# Side-chain changes in a nanobody directed at a bacterial STAS domain

A largely helical protein surface that mixes small, hydrophobic and positively charged residues poses a problem of fit: a binder must cover the nonpolar parts while leaving polar groups with partners or access to water. The target here was such a surface on a bacterial STAS domain-containing protein. All structures and binding effects described were computed, and none was measured.

Target sequence: MSQFKFMSYERQGDGLCLRFKNLRPSELEIQDSFQEIKKIIADEKANKVALSLGPNMECMYSVFLGKIISLQRQLNDLGGKLAVCHVSPQVKSIFAACKLDDRFCFTEDFPSALLALNK

Starting nanobody: QVQLVESGGGSVQPGGSLRLSCVVSGYTDSVLYNGWFRQVPGKGLEWVSGIRRYTGKTYYADSVKGRFTISQDNAKNTVYLQMNSLKPEDTAMYYCAALSFYEETEEVEFYWGKGTQVTVSS

Structure prediction before any mutation:
């Protein structure tokens, strides 16, 4: 049985779908969540990842945005791809301001994310 | 280094208007975005509005669209939030924020003011 406290996941073909169990995490919980994501990716030997930020996940911490950026880099370095779904207007506005919106694959939901990961 | 000071809060009746100001000192070229957030006691921090510093493009939460307007005066290093048609549910502590992005290290950093109270009651 998985003992991941902060993340749930499911394999769908070559894709790895990830969800946060707590949509209102503290800053420390965000850090721990991304440590879990790293381990899940390694355990599953995955390089195509769909990450859900929903519904209405509150993104109030700079560490959260930095971890998403770092995850993208990690997956690209492995020859893989990140798709991010269920993205709030807040998250979209911040990524656009940082000129990062064209570096990320944003989709509506997991089915769209899985299709995007296979292109 | 980046410091933000909000002002303009107060008490108004429903349907009233207030204009919040946020004076920013210590701007660097890495500050790309300013925003307004609010917090009701016992609840989490809620994003209200944002503005891209260099393009002026604005963004709003659905709960405030059509009633609130964010703007900036870069000559005065000041960000504004015009709040019209205020409702009791707009009662909150309002915080101004600045966001830096450091492309070389890919670091994101938020800077926060101390807040200004808005109270809407009949």
């Amino acid at each position: 049985m998985s003992q991941f406290k902060f993340m749930s996941y499911e394999r769908q073909g070559d894709g790895l779908c990830l969800r946060f169990k707590n949509l209102r995490p503290s800053e420390l919980e965000i850090q721990d969540s991304f440590q879990e994501i790293k381990k899940i990716i390694a355990d599953e030997k995955a390089n195509k990842v769909a990450l859900s930020l929903g519904p209405n996940m509150e993104c109030m911490y700079s560490v959260f945005l930095g971890k998403i950026i770092s995850l993208q880099r990690q997956l690209n370095d492995l020859g893989g791809k990140l798709a991010v779904c269920h993205v709030s207007p807040q998250v979209k506005s911040i990524f656009a301001a940082c000129k990062l919106d064209d570096r990320f694959c944003f989709t509506e939901d997991f089915p769209s994310a899985l299709l995007a990961l296979n292109k | 280094q980046v410091q933000l000071v909000e002002s303009g809060g107060g008490s108004v009746q429903p349907g009233g208007s207030l204009r919040l100001s946020c004076v920013v000192s210590g701007y660097t070229d890495s500050v790309l975005y300013n925003g307004w957030f609010r917090q009701v006691p016992g609840k989490g921090l809620e994003w209200v509005s944002g503005i891209r510093r260099y393009t002026g493009k604005t963004y709003y939460a659905d709960s405030v669209k059509g009633r609130f307007t964010i703007s900036q005066d870069n000559a005065k290093n000041t960000v504004y939030l015009q709040m019209n048609s205020l409702k009791p549910e707009d009662t909150a502590m309002y915080y101004c924020a600045a966001l830096s992005f450091y492309e070389e290290t890919e670091e994101v950093e938020f800077y926060w003011g101390k807040g200004t109270q808005v109270t809407v009651s009949s």

Residues are numbered sequentially along each chain, without an antibody numbering scheme. The starting nanobody met target S93, I94 and A97 through CDR1 and CDR2, while CDR3 reached from I94, C98 and L100 to L65, I69 and two arginines. Each variant was made from, and compared with, the best design so far, called the reference.

## L99→A + F101→K

Relative to the starting design, L99→A + F101→K made the nanobody a far poorer predicted binder. In CDR3, L99 had rested against target I94, and F101 against C98 and L100. The variant could not be placed reliably, plausibly because shortening one side chain and charging the other removed nonpolar cover.

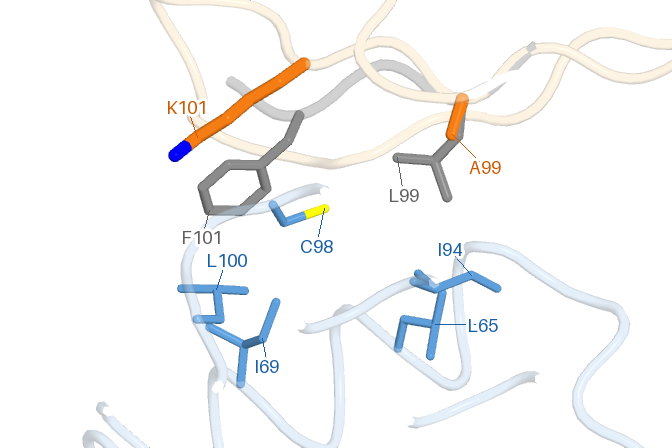
L99→A + F101→K laid onto the earlier pose near target I94, C98 and L100, with old side chains gray, new ones orange and target residues blue. In every panel, a dashed line is a polar contact in that particular model; the text goes by what most predictions agree on, which may be fewer bonds.

## L32→K + F101→Y

L32→K + F101→Y produced tighter predicted binding and became the reference. In CDR1, K32 kept the leucine's contact with target A97 and added C98, while Y101 preserved the ring's contacts with C98 and L100. The framework backbone also gained hydrogen bonds to target R24 and E58, and binder F110 met target C59. The gain could not be assigned to either change alone.

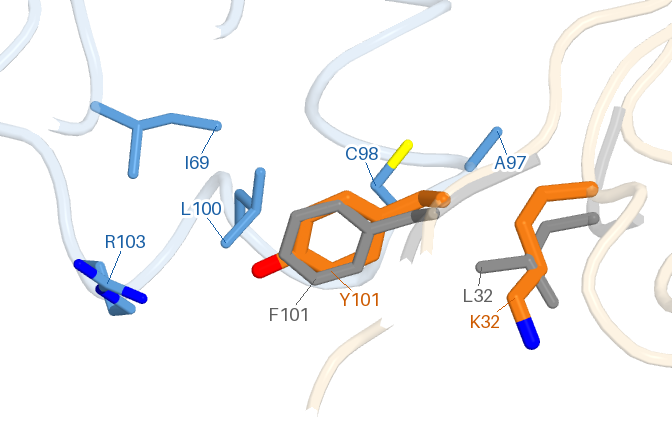
L32→K + F101→Y beside target A97, C98 and L100.

## Y33→Q + E106→F

Y33→Q + E106→F sharply decreased the predicted affinity, leaving no dependable model of the complex. In CDR1, Y33 had hydrogen-bonded to target S93 and covered S93, I94 and A97. In CDR3, E106 had touched I69 and formed salt bridges with R73 and R103. Losing either the ring or the negative charge could have been responsible.

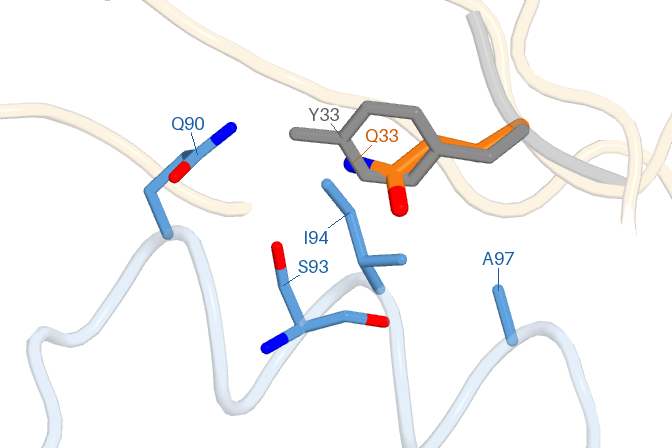
Y33→Q laid onto the earlier pose near target S93, I94 and A97.

## Y101→I

The Y101→I form was predicted to perform far worse than the reference, and its position on the target was uncertain. The tyrosine had lain against target C98 and L100. Since isoleucine is also hydrophobic, this single change suggested that the site needed the reach or flat shape of a ring.

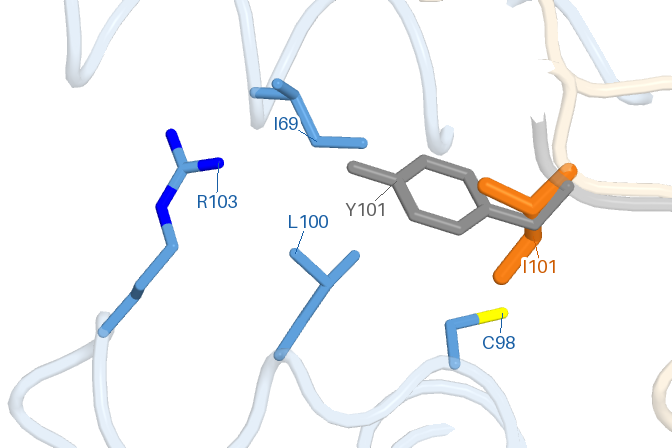
Y101→I laid onto the earlier pose near target C98 and L100.

## E106→D + E109→K

For E106→D + E109→K, predicted affinity rose, and both CDR3 changes were carried forward. The shorter D106 retained the contact with target I69 and both salt bridges to R73 and R103. K109, like the glutamate, only grazed target S62, while binder F110 gained contact with L65. These small differences did not clearly explain the improvement.

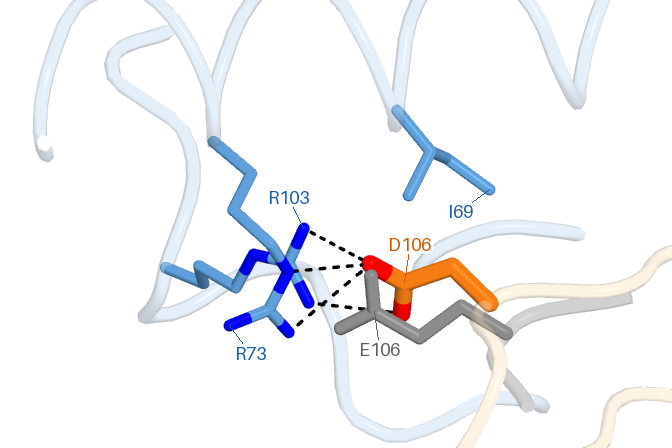
E106→D beside target I69, R73 and R103.

## Y59→S + V108→Q

Under Y59→S + V108→Q, predicted affinity moved steeply downward, and no trustworthy pose emerged. Y59 in CDR2 had leaned on target S93, and V108 in CDR3 on L65. Serine may have been too short to reach, or glutamine too polar beside a leucine.

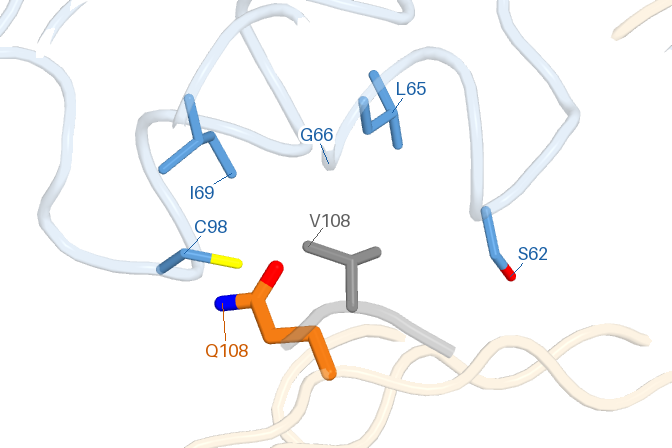
V108→Q laid onto the earlier pose near target S62, L65 and I69.

## Y33→E + Y101→W + D106→K

Y33→E + Y101→W + D106→K made the nanobody a much poorer binder in the model, and its pose changed. E33 abandoned target S93, I94 and A97 to hydrogen-bond with S62. W101 met M60 instead of I69, C98 and L100, and K106 had no stable partner. A lysine would be expected to repel target R73 and R103, although the three effects could not be separated.

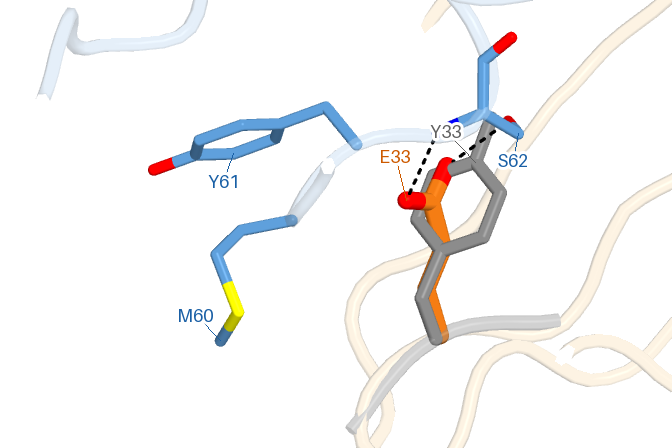
Y33→E near target M60, Y61 and S62, with the old binder laid onto the new pose.

## Y59→R + L99→K

What Y59→R + L99→K produced was much weaker predicted binding, without a well-defined complex. Positive charges replaced the side chains that had touched target S93 and I94, respectively. Burying a lysine against I94 would probably be costly, though the arginine may also have contributed.

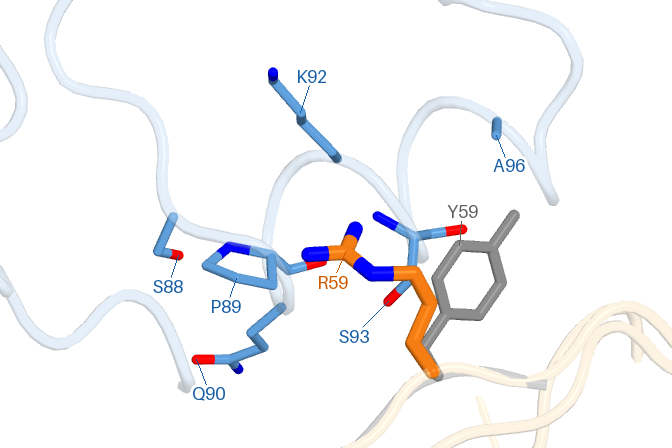
Y59→R laid onto the earlier pose near target Q90, K92 and S93.

## Y33→R + Y101→K

Y33→R + Y101→K greatly decreased the computed affinity, and the binder's placement was unresolved. The two rings had covered target S93, I94 and A97 on one side, and I69, C98 and L100 on the other. Flexible, charged side chains probably suited these mostly nonpolar surfaces poorly.

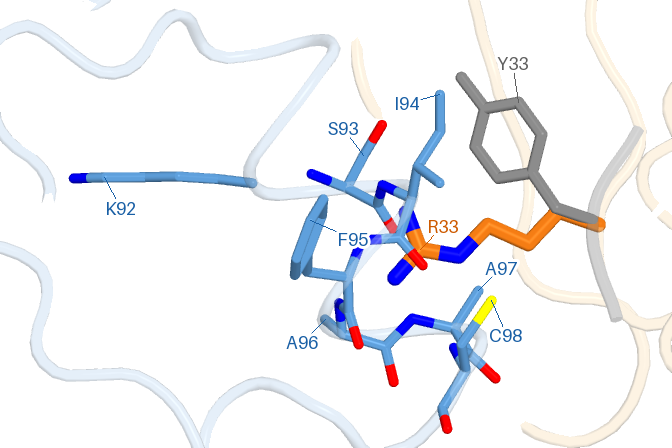
Y33→R laid onto the earlier pose near target S93, I94 and A97.

## Y33→W + D106→E

The Y33→W + D106→E form was predicted to perform on a par with the reference, which stayed in place. W33 reproduced the hydrogen bond to target S93 and the contacts with S93, I94 and A97. E106 kept both salt bridges but lost I69. Elsewhere, binder W47 gained contact with target E58, and binder R52 lost its hydrogen bond to the A96 backbone. Preserving the aromatic donor and the acid apparently sufficed.

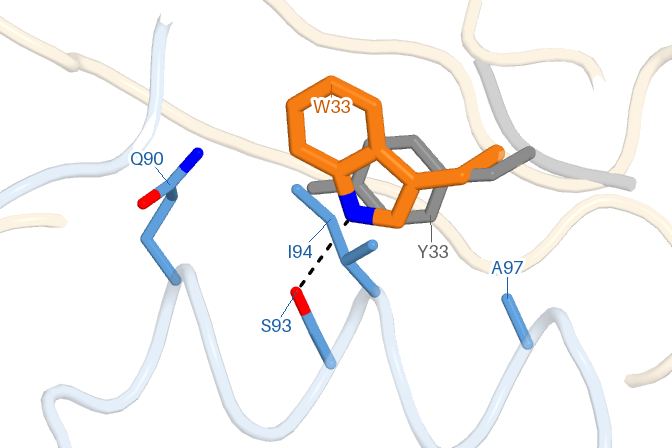
Y33→W beside target S93, I94 and A97.

## Y59→F + Y101→F + K109→R

For Y59→F + Y101→F + K109→R, predicted affinity fell far below that of the reference. F59 still touched target S93, and R109 still only brushed S62. F101 kept C98 and L100 but lost I69, and binder F110 lost its backbone hydrogen bond to S62. The missing tyrosine hydroxyls may have mattered, but the contacts hardly accounted for so large a fall.

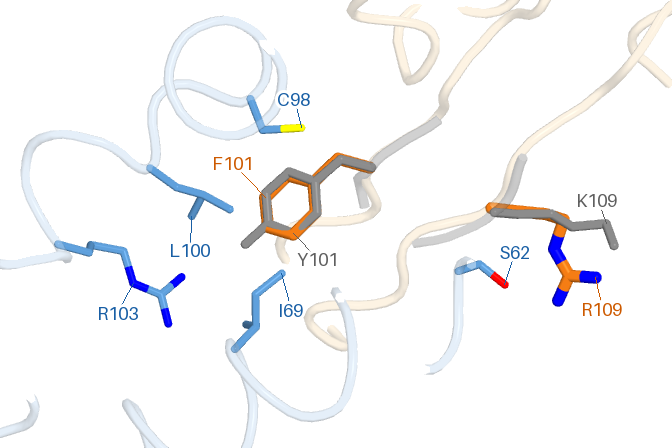
Y101→F + K109→R near target S62, I69, C98 and L100.

## Y33→N + L99→I

Under Y33→N + L99→I, computed affinity dropped sharply, and no binding arrangement was well supported. Both original residues had touched target I94. Asparagine was probably too small to replace the ring across S93, I94 and A97, while isoleucine's different branching may also have disturbed the fit.

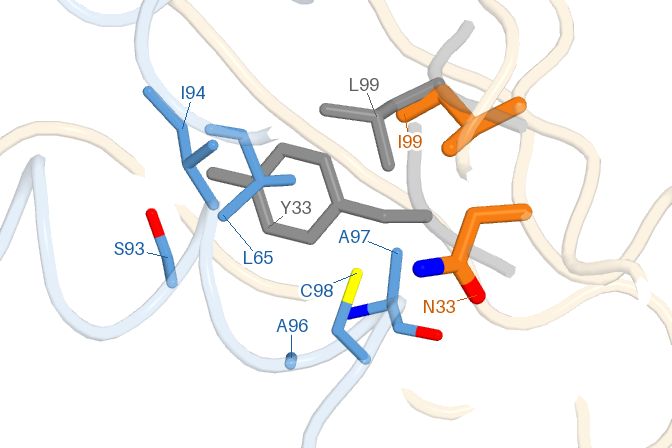
Y33→N + L99→I laid onto the earlier pose near target S93, I94 and A97.

## R52→A

R52→A made the nanobody a better predicted binder and gave a new reference. This CDR2 arginine had touched target A96 and A97 and hydrogen-bonded to the A96 backbone, whereas alanine touched only A97. The bond may not have repaid the cost of confining a long, charged side chain against two alanines.

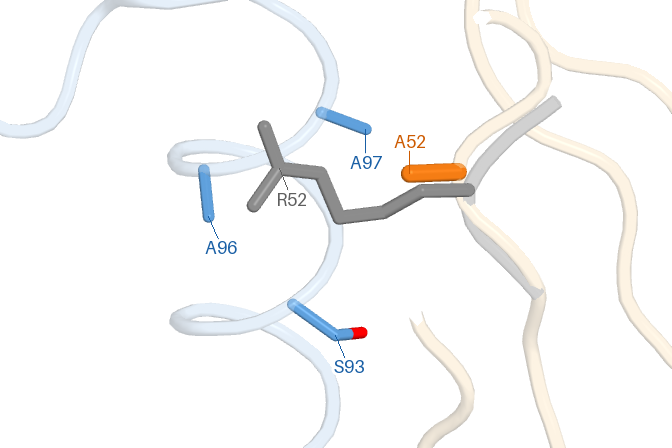
R52→A beside target A96 and A97.

## V108→I

V108→I left predicted binding essentially unaltered and was not retained at this stage. The larger side chain extended its contacts from target L65 to S62 and I69, but binder F110 lost its backbone hydrogen bond to S62. The two effects may have offset each other.

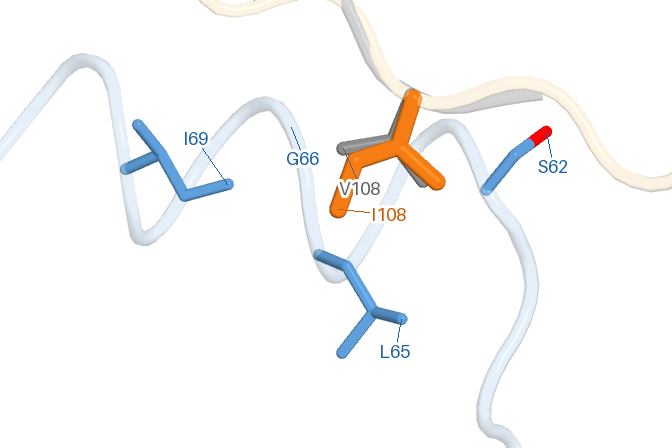
V108→I beside target S62, L65 and I69.

## N34→H + S100→T + V108→I

N34→H + S100→T + V108→I increased the predicted affinity, and the variant became the reference. Neither binder position 34 in CDR1 nor 100 in CDR3 held a steady target contact before or after. I108 added target I69 to L65, while binder Y101 lost I69 and F110 gained I94. Because V108→I alone had been neutral, one or both of the other changes probably helped indirectly, perhaps by adjusting the loops.

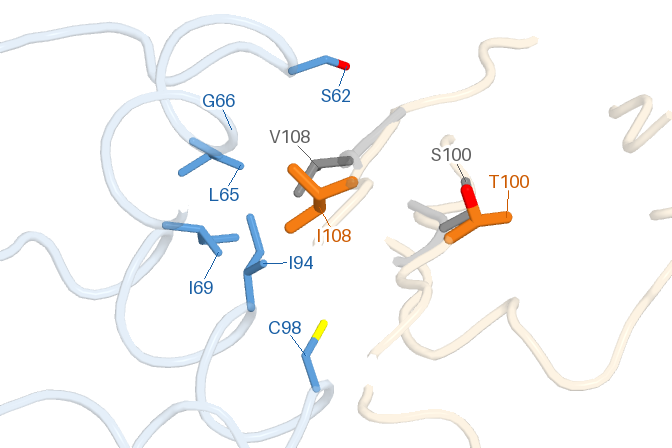
S100→T + V108→I near target L65, I69 and I94.

## L99→W + K109→Q + F110→W

The L99→W + K109→Q + F110→W form was predicted to perform far worse than the reference and yielded no credible pose. L99 and F110 had both contacted target I94, with the F110 backbone bonded to S62, which K109 scarcely reached. Two tryptophans may have overcrowded the space around I94.

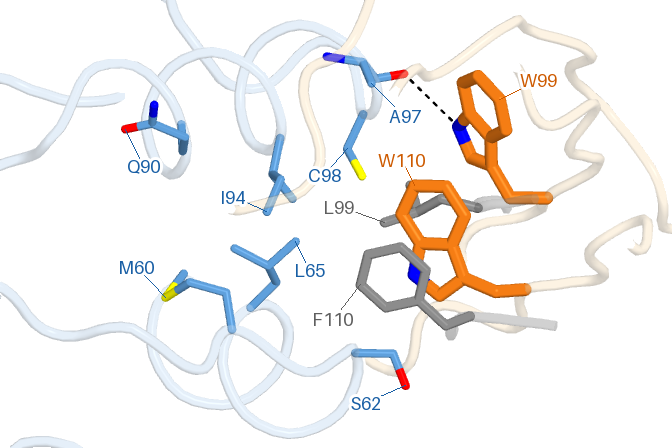
L99→W + F110→W laid onto the earlier pose near target S62, L65 and I94.

## The resulting design

The best design carried L32→K + N34→H + R52→A + S100→T + F101→Y + E106→D + V108→I + E109→K. It was predicted to bind far better than the starting nanobody, with a confidently modelled interface in which Y101 also hydrogen-bonded to target R103.

Final sequence: QVQLVESGGGSVQPGGSLRLSCVVSGYTDSVKYHGWFRQVPGKGLEWVSGIARYTGKTYYADSVKGRFTISQDNAKNTVYLQMNSLKPEDTAMYYCAALTYYEETDEIKFYWGKGTQVTVSS

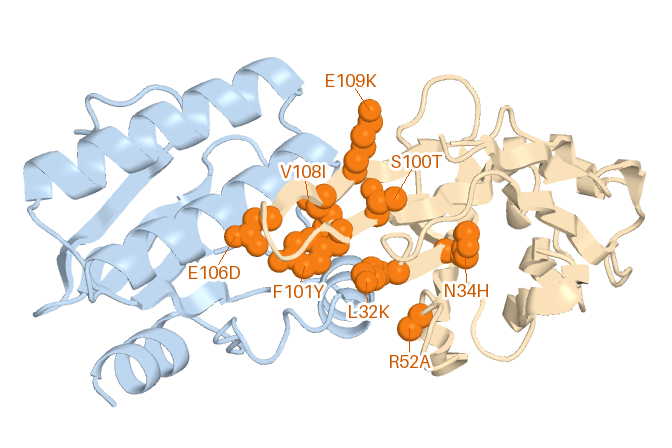
The final complex, with the target pale blue, the binder pale orange and side chains that differ from the start as orange spheres.

## What this target asks of a binder

The predictions favored two aromatic anchors: tyrosine or tryptophan at binder position 33, covering target I94 and A97 and bonding to S93, and tyrosine at 101, against C98 and L100. They also favored an acid at 106 facing R73 and R103, valine or isoleucine at 108 against L65, and a small alanine at 52 beside A97. Binder L99 and F110 at target I94, and Y59 at S93, appeared best retained, although they were only changed in combination with other residues.

Every variant that removed the ring at 33 or 101, or the acid at 106, was predicted to bind far worse. The models also argued against new charge or bulk around target I94, although lysine at binder position 32 was accommodated beside C98. Additional contacts alone did not guarantee a predicted gain.